The target was UPF0235 protein A3G50_00750 from the Parcubacteria group.

Target sequence: MKIFVKAKPNAKEEKVQKIDDNHYLVAVKEPPAQGKANRAIIEALATYFGMSSLRINIISGHISRNKIIVLLRKMSRRDKIS

Starting antibody Fv, with heavy (HC) and light (LC) chains each numbered sequentially: VH: EVQLQQSGPVLVKPGASVKISCKASGYTSSTSVYHWVRQSNGKSLEWIGRIIVGLGDASYKHNFKDKASLTVDKSSSTAYMELHSLTSEDSAVYYCARNMFDYWGQGTTLTVSS VL: QAVVTQESALTTSPGETVTLTCRSSTGAVKTSNFANWVQEKPDHLFTGLIAGTSNRKPGVPARFSGSLIGDKAALTITGAQTEDEAIYFCALFYKNVWVFGGGTKLTVL

The predicted pose of the binder on its target:
Amino acid sequence: MKIFVKAKPNAKEEKVQKIDDNHYLVAVKEPPAQGKANRAIIEALATYFGMSSLRINIISGHISRNKIIVLLRKMSRRDKIS
Amino acid sequence: EVQLQQSGPVLVKPGASVKISCKASGYTSSTSVYHWVRQSNGKSLEWIGRIIVGLGDASYKHNFKDKASLTVDKSSSTAYMELHSLTSEDSAVYYCARNMFDYWGQGTTLTVSS
Amino acid sequence: QAVVTQESALTTSPGETVTLTCRSSTGAVKTSNFANWVQEKPDHLFTGLIAGTSNRKPGVPARFSGSLIGDKAALTITGAQTEDEAIYFCALFYKNVWVFGGGTKLTVL
Repeated sequence: MKIFVKAKPNAKEEKVQKIDDNHYLVAVKEPPAQGKANRAIIEALATYFGMSSLRINIISGHISRNKIIVLLRKMSRRDKIS
Repeated sequence: EVQLQQSGPVLVKPGASVKISCKASGYTSSTSVYHWVRQSNGKSLEWIGRIIVGLGDASYKHNFKDKASLTVDKSSSTAYMELHSLTSEDSAVYYCARNMFDYWGQGTTLTVSS
Repeated sequence: QAVVTQESALTTSPGETVTLTCRSSTGAVKTSNFANWVQEKPDHLFTGLIAGTSNRKPGVPARFSGSLIGDKAALTITGAQTEDEAIYFCALFYKNVWVFGGGTKLTVL
């Protein structure tokens, strides 16, 4: 499942705001340098959706404020065997 | 503004199963999350689980894993909770809530009595 | 099992500032616990007030604010009104589960 994130690093407070069906504003306190903001964005989204951060991947915009992020489906018992 | 309309009150005997519905008044997006919560005799709220529409998988509090089954029908904007092997201890008011608990259904009273 | 603890009851007066607290048995409440505040009014009317520690929902009066104070999550009502008489629940997120507090009955006299 794909979502579009506008990142706001160096914010005073953490915030996850749903803008529309698949667009999110994510503010984090961490600076944009060296992946710090990206890790914080993933953790904020993991909390927002109530899922493991391991299922949340930035697929585009690693160095951009405009990011494309994929939320991965939880692997079923059947999928693990196959 | 979103309204969540739940199915009506249910009276059943021990051992039964029931399915409670929660219909949203508008379009349900793939990123929508439906939570289920119960309140017993005016006590604290118990979180049962949640389902993320676009992912189709549910997550449950451990003690509800074998009690509840969550599904969602995106085309009808309706979330469902099936409760299994009911006992009198399951008598409560059951609520659905959307996303970060911002909108709540009116509740569904479940009475399990012999 | 994590336990979320709230004051059982608080009394305030119109125009006063009151703060409700939400304590975690696992330690200090952090932003990762994604503290939520929910109001229950008579006739089982539940509505969300605050999500993610401090994010007020659209349409919620500005007198309601959320924060972390010390080791607790807090809901502050600045200038309480008679219609604020209700039960207030907090919920904290722990990995994959939400845990609700026992609720605080706020009386406004």

All structures and effects described here were computed, and none was confirmed by experiment.

The first candidate, LC Phe34Tyr + LC Asn55Ser, ranked higher than the starting design and became the parent. In CDR-L1, Phe34 had rested against target Thr47 and Tyr48, whereas tyrosine lay against Val16 and Tyr48. In CDR-L2, the smaller serine replaced packing against target Lys15 with a hydrogen bond. LC Thr31 also engaged target Glu13 and the Glu14 backbone, although LC Ser54 lost its bond to Glu13. Either edit could have supplied the gain.

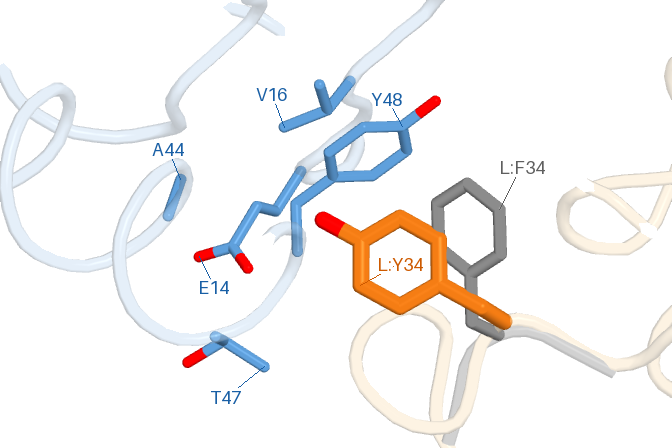
LC Phe34Tyr near target Val16, Thr47 and Tyr48, with the old binder laid onto the new pose (old side chain gray, new orange, target blue). Only one of the repeated predictions is pictured each time, with dashes for its possible hydrogen bonds; some don't hold up in repeat predictions, and the text doesn't count them.

With LC Phe93Trp + LC Asn96Arg, the modelled interface improved, and both CDR-L3 edits were carried forward. Phe93 had leaned on target Thr47; tryptophan hydrogen-bonded to that residue's backbone and covered target Gly50. Arg96 made no stable contact, giving up the asparagine's packing against Gly50. The indole, which offers a hydrogen-bond donor that phenylalanine lacks, plausibly helped, but it was not tested alone.

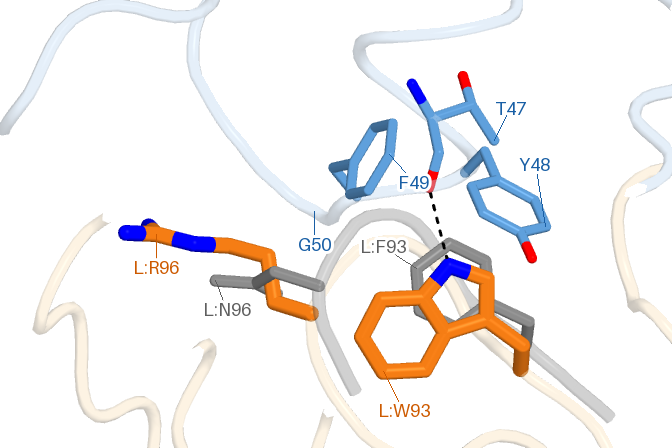
LC Phe93Trp + LC Asn96Arg beside target Thr47 through Gly50.

HC Thr28Phe + HC Ser32Asp was computed to be unfavorable, and the parent was kept. In CDR-H1, Asp32 turned a glancing contact with target Lys18 into a salt bridge, while position 28 stayed unengaged. However, the HC Thr31 backbone lost its bond to Lys18, and some packing against target Met1 and Met51 disappeared. The new charge pair may not have repaid those losses.

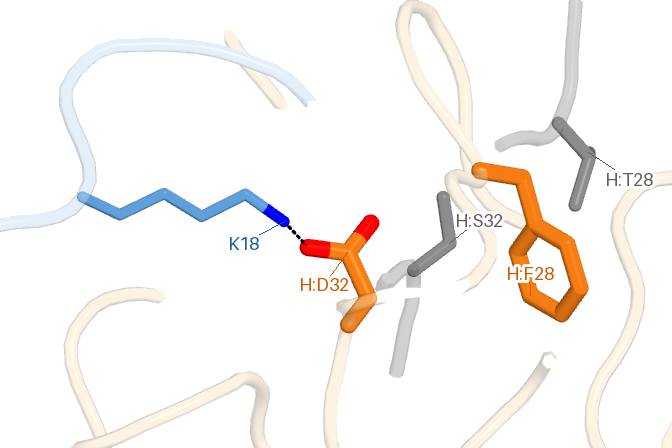
HC Thr28Phe + HC Ser32Asp with target Lys18.

HC Met100Leu + LC Tyr94His was a much poorer predicted binder. Leucine in CDR-H3 settled against target Tyr48, which methionine had only grazed, and neither residue at LC 94 held a contact with the target. The HC Thr31 backbone bond to target Lys18 was lost, but the contacts did not readily explain so large a decline.

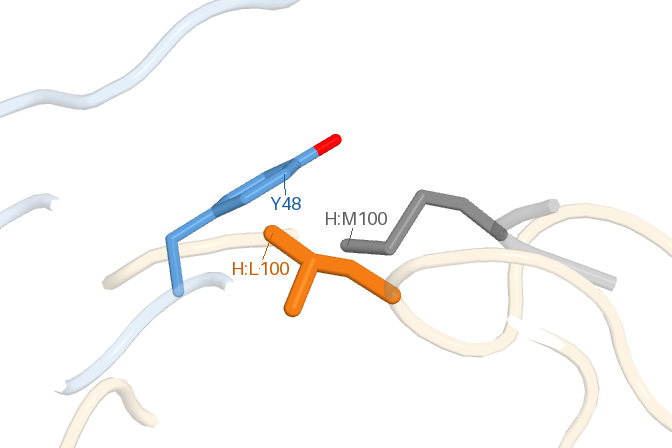
HC Met100Leu beside target Tyr48.

HC Tyr27Arg + LC Lys95Gly ranked far lower than the parent. Arginine formed a salt bridge with target Asp21, which tyrosine had scarcely reached, while glycine removed light contacts with target Thr47 and Gly50. HC Thr31 and LC Thr31 lost hydrogen bonds to target Lys18 and Glu14, respectively, although CDR-H1 gained others. Glycine may also have loosened CDR-L3.

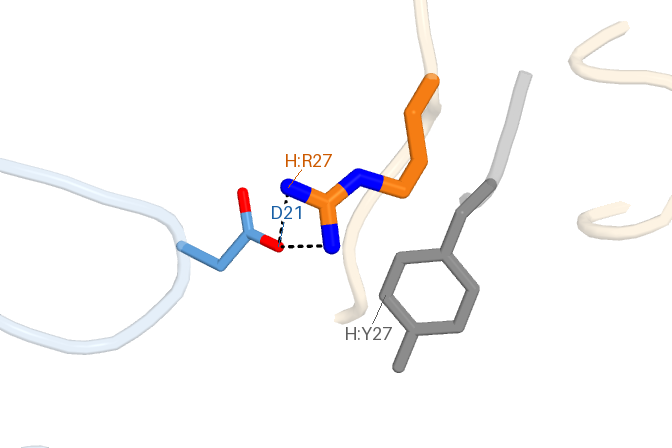
HC Tyr27Arg beside target Asp21.

The double reversion LC Tyr34Phe + LC Ser55Asn was predicted to destabilize the complex greatly. Phenylalanine kept target Val16 but exchanged Tyr48 for Thr47, and LC Thr31 lost its bond to the target Glu14 backbone. Asparagine packed against and hydrogen-bonded to target Lys15, whereas serine in this parent only brushed Gln17. The result supported the Tyr34 and Ser55 pair without separating their contributions.

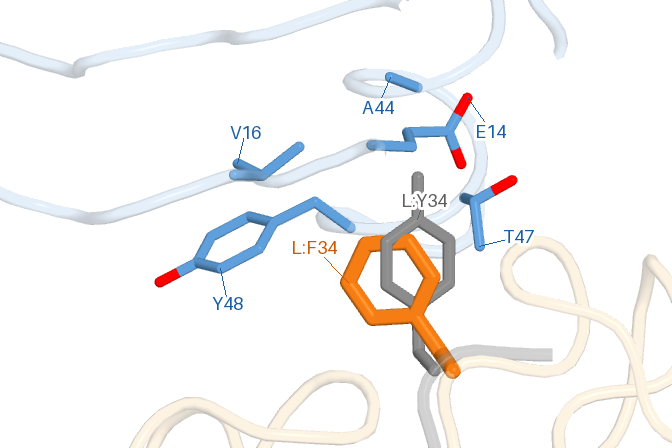
LC Tyr34Phe near target Val16, Thr47 and Tyr48, with the old binder laid onto the new pose.

The modelled interface deteriorated with LC Thr31Arg + LC Tyr34Met. Threonine had contacted target Glu13 and bonded to the Glu14 backbone, but arginine hardly reached Glu14 despite its complementary charge. Methionine lay against target Thr47 instead of Val16 and Tyr48. Both flexible side chains thus appeared to fit this surface less well than those they replaced.

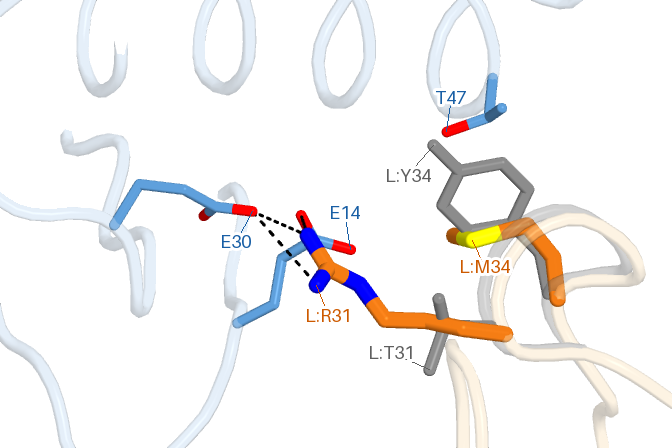
LC Thr31Arg + LC Tyr34Met near target Glu14, Glu30 and Thr47, with the old binder laid onto the new pose.

HC Asp57Asn + LC Tyr34Phe was computed to be strongly unfavorable. In the parent, Asp57 of CDR-H2 formed a salt bridge with target Arg55 and rested against Lys74. The candidate could not be placed reliably on the target, so its contacts were unknown. Removing a negative charge beside these basic residues was a plausible cause, though the LC edit may have contributed.

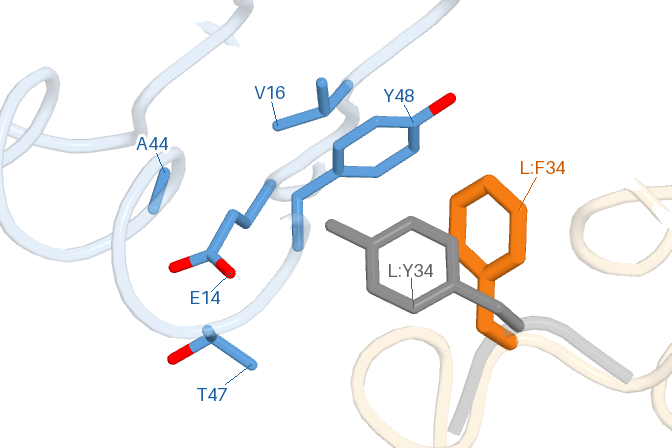
LC Tyr34Phe near target Val16, Thr47 and Tyr48, with the candidate laid onto the parent's pose.

HC Gly54Trp + LC Tyr34Val gave a far poorer predicted binder. The Gly54 backbone had bonded to target Arg73; tryptophan instead lay against Met1. Valine reached target Thr47 rather than Val16 and Tyr48. The binder shifted, and CDR-H1 traded packing against target Met1 and Asp21 for new hydrogen bonds. Added bulk in one loop, lost bulk in the other, or both may have driven the move.

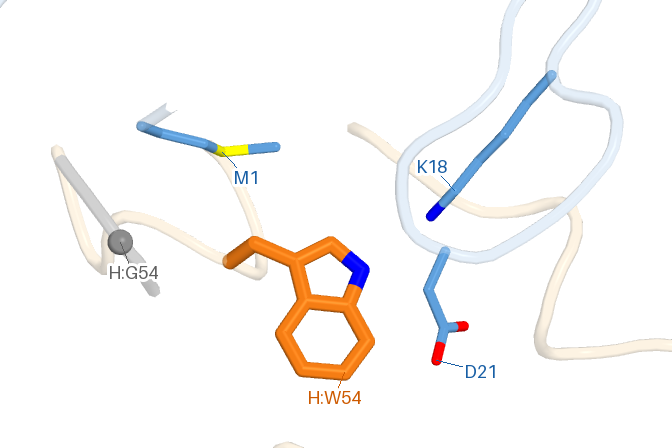
HC Gly54Trp with target Met1, Lys18 and Asp21.

With HC Asp57Ser + LC Ser55Leu, the modelled interface deteriorated sharply. Serine lost the salt bridge to target Arg55 and only skimmed Arg73 and Lys74. Leucine made fuller contact with target Gln17, but LC Tyr34 lost its contact with Tyr48. The decline again suggested a need for the acidic side chain, this time with tyrosine retained at LC 34.

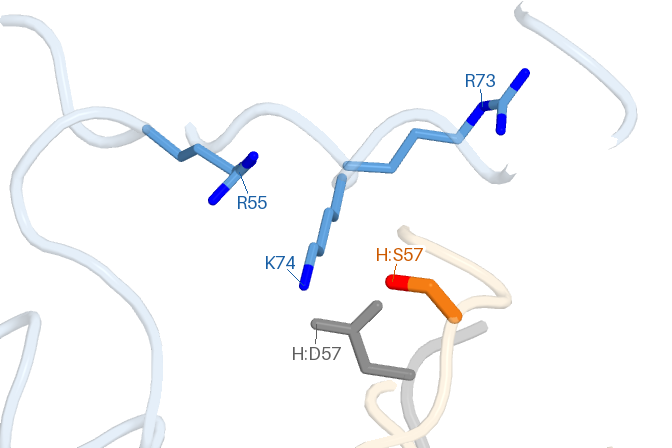
HC Asp57Ser among target Arg55, Arg73 and Lys74.

LC Tyr34Phe + LC Trp93Met ranked about level with the parent and was not adopted. Phenylalanine retained target Val16 and Tyr48 and added Thr47. Methionine contacted Thr47 without the tryptophan's hydrogen bond, while LC Arg96 came to lie against target Gly50 and Met51. Neither the tyrosine hydroxyl nor the indole therefore seemed indispensable, perhaps because new packing compensated.

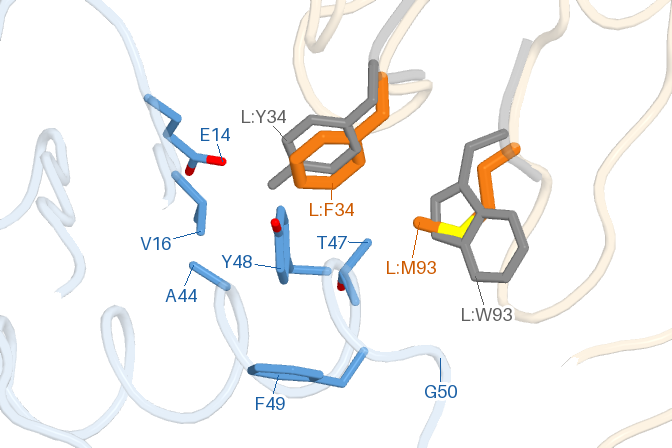
LC Tyr34Phe + LC Trp93Met near target Val16, Thr47, Tyr48 and Gly50.

HC Tyr27Arg + HC Ser29Lys was predicted to destabilize the complex. Neither new positive charge formed a salt bridge with target Asp21: Arg27 had no lasting contact, and Lys29 simply rested against it as serine had. HC Thr31 lost a hydrogen bond to target Lys18 and its packing against Asp21, suggesting that the long basic side chains disturbed CDR-H1.

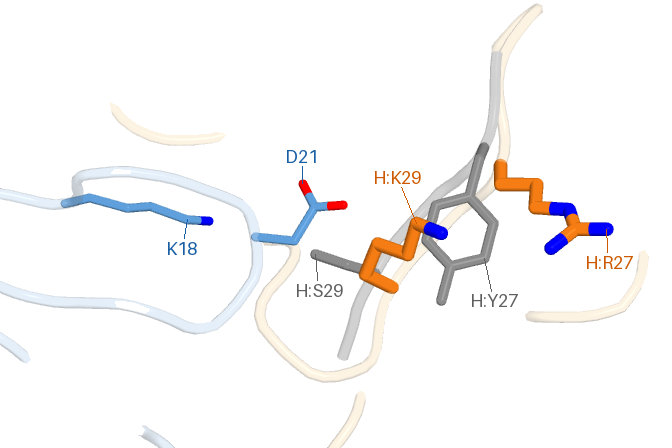
HC Tyr27Arg + HC Ser29Lys with target Lys18 and Asp21.

LC Tyr34Leu + LC Ser55Gly ranked lower than the parent. Leucine kept target Tyr48 but not Val16, glycine gave up the faint contact with Gln17, and the HC Thr31 backbone bond to target Lys18 was lost. The aliphatic side chain apparently could not span the patch as a ring did, although the glycine's share remained unresolved.

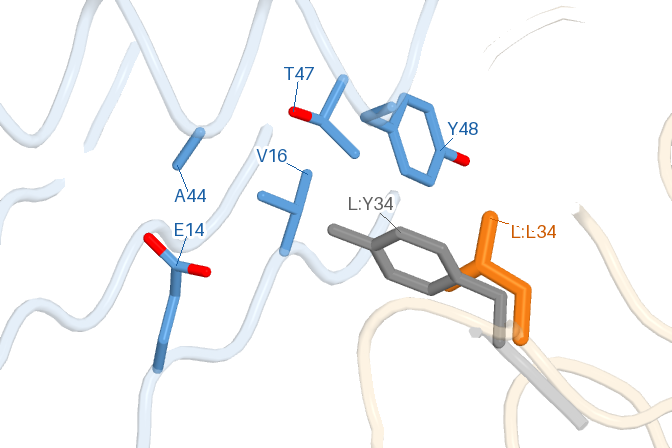
LC Tyr34Leu near target Val16, Thr47 and Tyr48.

The pair HC Leu55Phe + LC Tyr34Phe was computed to be highly unfavorable. Leucine had nestled among target Met1, Met51 and Leu71. Its replacement added Leu72 and Arg73, including a backbone hydrogen bond, but lost Met51, while LC Phe34 exchanged target Tyr48 for Thr47. CDR-H1 also shed contacts with target Met1, Lys18 and Asp21, so the bulkier HC residue may have gained its contacts at the neighboring loop's expense.

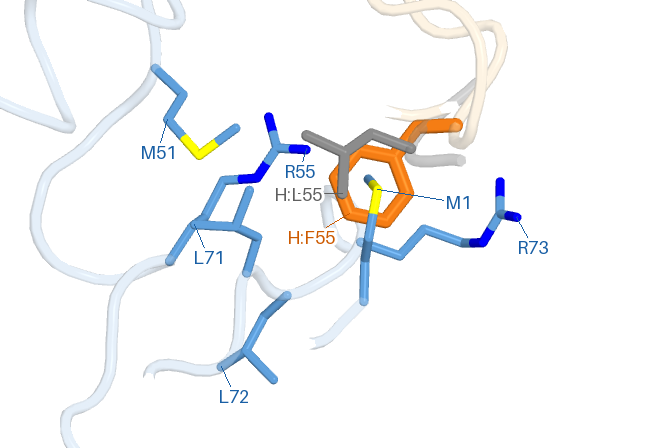
HC Leu55Phe among target Met1, Met51, Leu71, Leu72 and Arg73.

HC Gly56Lys + HC Asp57Leu ranked much lower than the parent. Lys56 bonded through its backbone to target Arg73, which glycine had only grazed, and Leu57 touched target Arg55 without being able to pair with its charge. Removing an acid while adding a base probably suited this positively charged patch poorly.

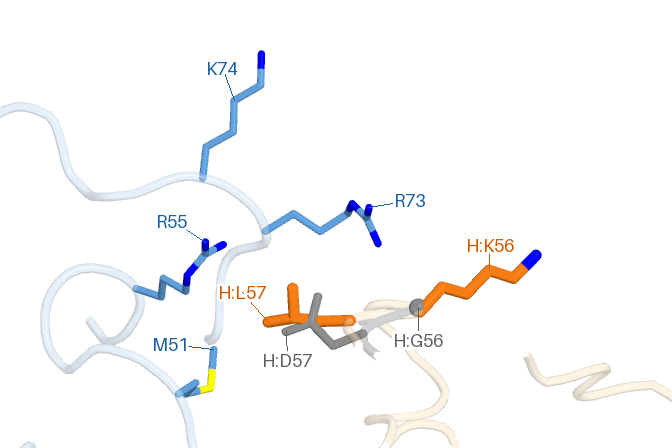
HC Gly56Lys + HC Asp57Leu near target Met51, Arg55, Arg73 and Lys74.

The best design overall was the second candidate, carrying LC Phe34Tyr + LC Asn55Ser + LC Phe93Trp + LC Asn96Arg. It ranked far higher than the starting design, and its interface was predicted with moderate confidence.

Final sequence: VH: EVQLQQSGPVLVKPGASVKISCKASGYTSSTSVYHWVRQSNGKSLEWIGRIIVGLGDASYKHNFKDKASLTVDKSSSTAYMELHSLTSEDSAVYYCARNMFDYWGQGTTLTVSS VL: QAVVTQESALTTSPGETVTLTCRSSTGAVKTSNYANWVQEKPDHLFTGLIAGTSSRKPGVPARFSGSLIGDKAALTITGAQTEDEAIYFCALWYKRVWVFGGGTKLTVL

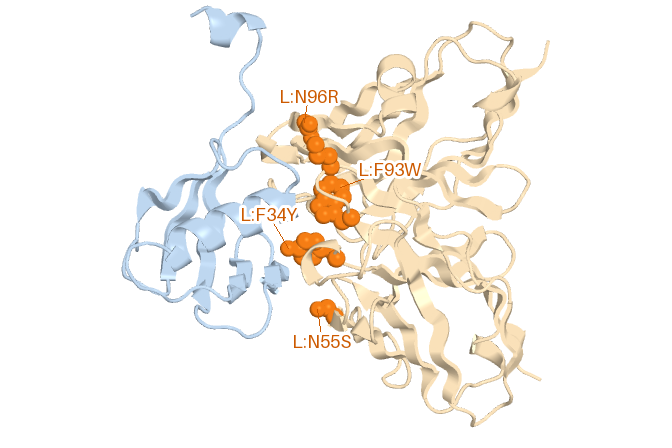
The final complex, with the target pale blue, the binder pale orange and side chains that differ from the start as orange spheres.

Because edits came in pairs, the preferences of single positions remained inferences. On the heavy chain, the predictions favored an acid at HC 57 facing target Arg55, since every candidate lacking it ranked far lower. They also favored glycine at HC 54 beside target Arg73, leucine at HC 55 against the hydrophobic Met1, Met51 and Leu71, and small polar residues at HC 29 to 31 against target Met1, Lys18 and Asp21. HC Arg50 and Ile52 contacted the target around Phe49 but were never varied.

On the light chain, the predictions favored an aromatic ring at LC 34 spanning target Val16 and Tyr48, threonine at LC 31 beside target Glu13 and Glu14, and serine at LC 55. Tryptophan suited LC 93 at target Thr47 and Gly50, although methionine was tolerated in one pairing. The predictions argued against aliphatic residues at LC 34, added bulk in CDR-H2 and new charges in CDR-H1, where even candidates that gained a salt bridge lost existing contacts and ranked lower.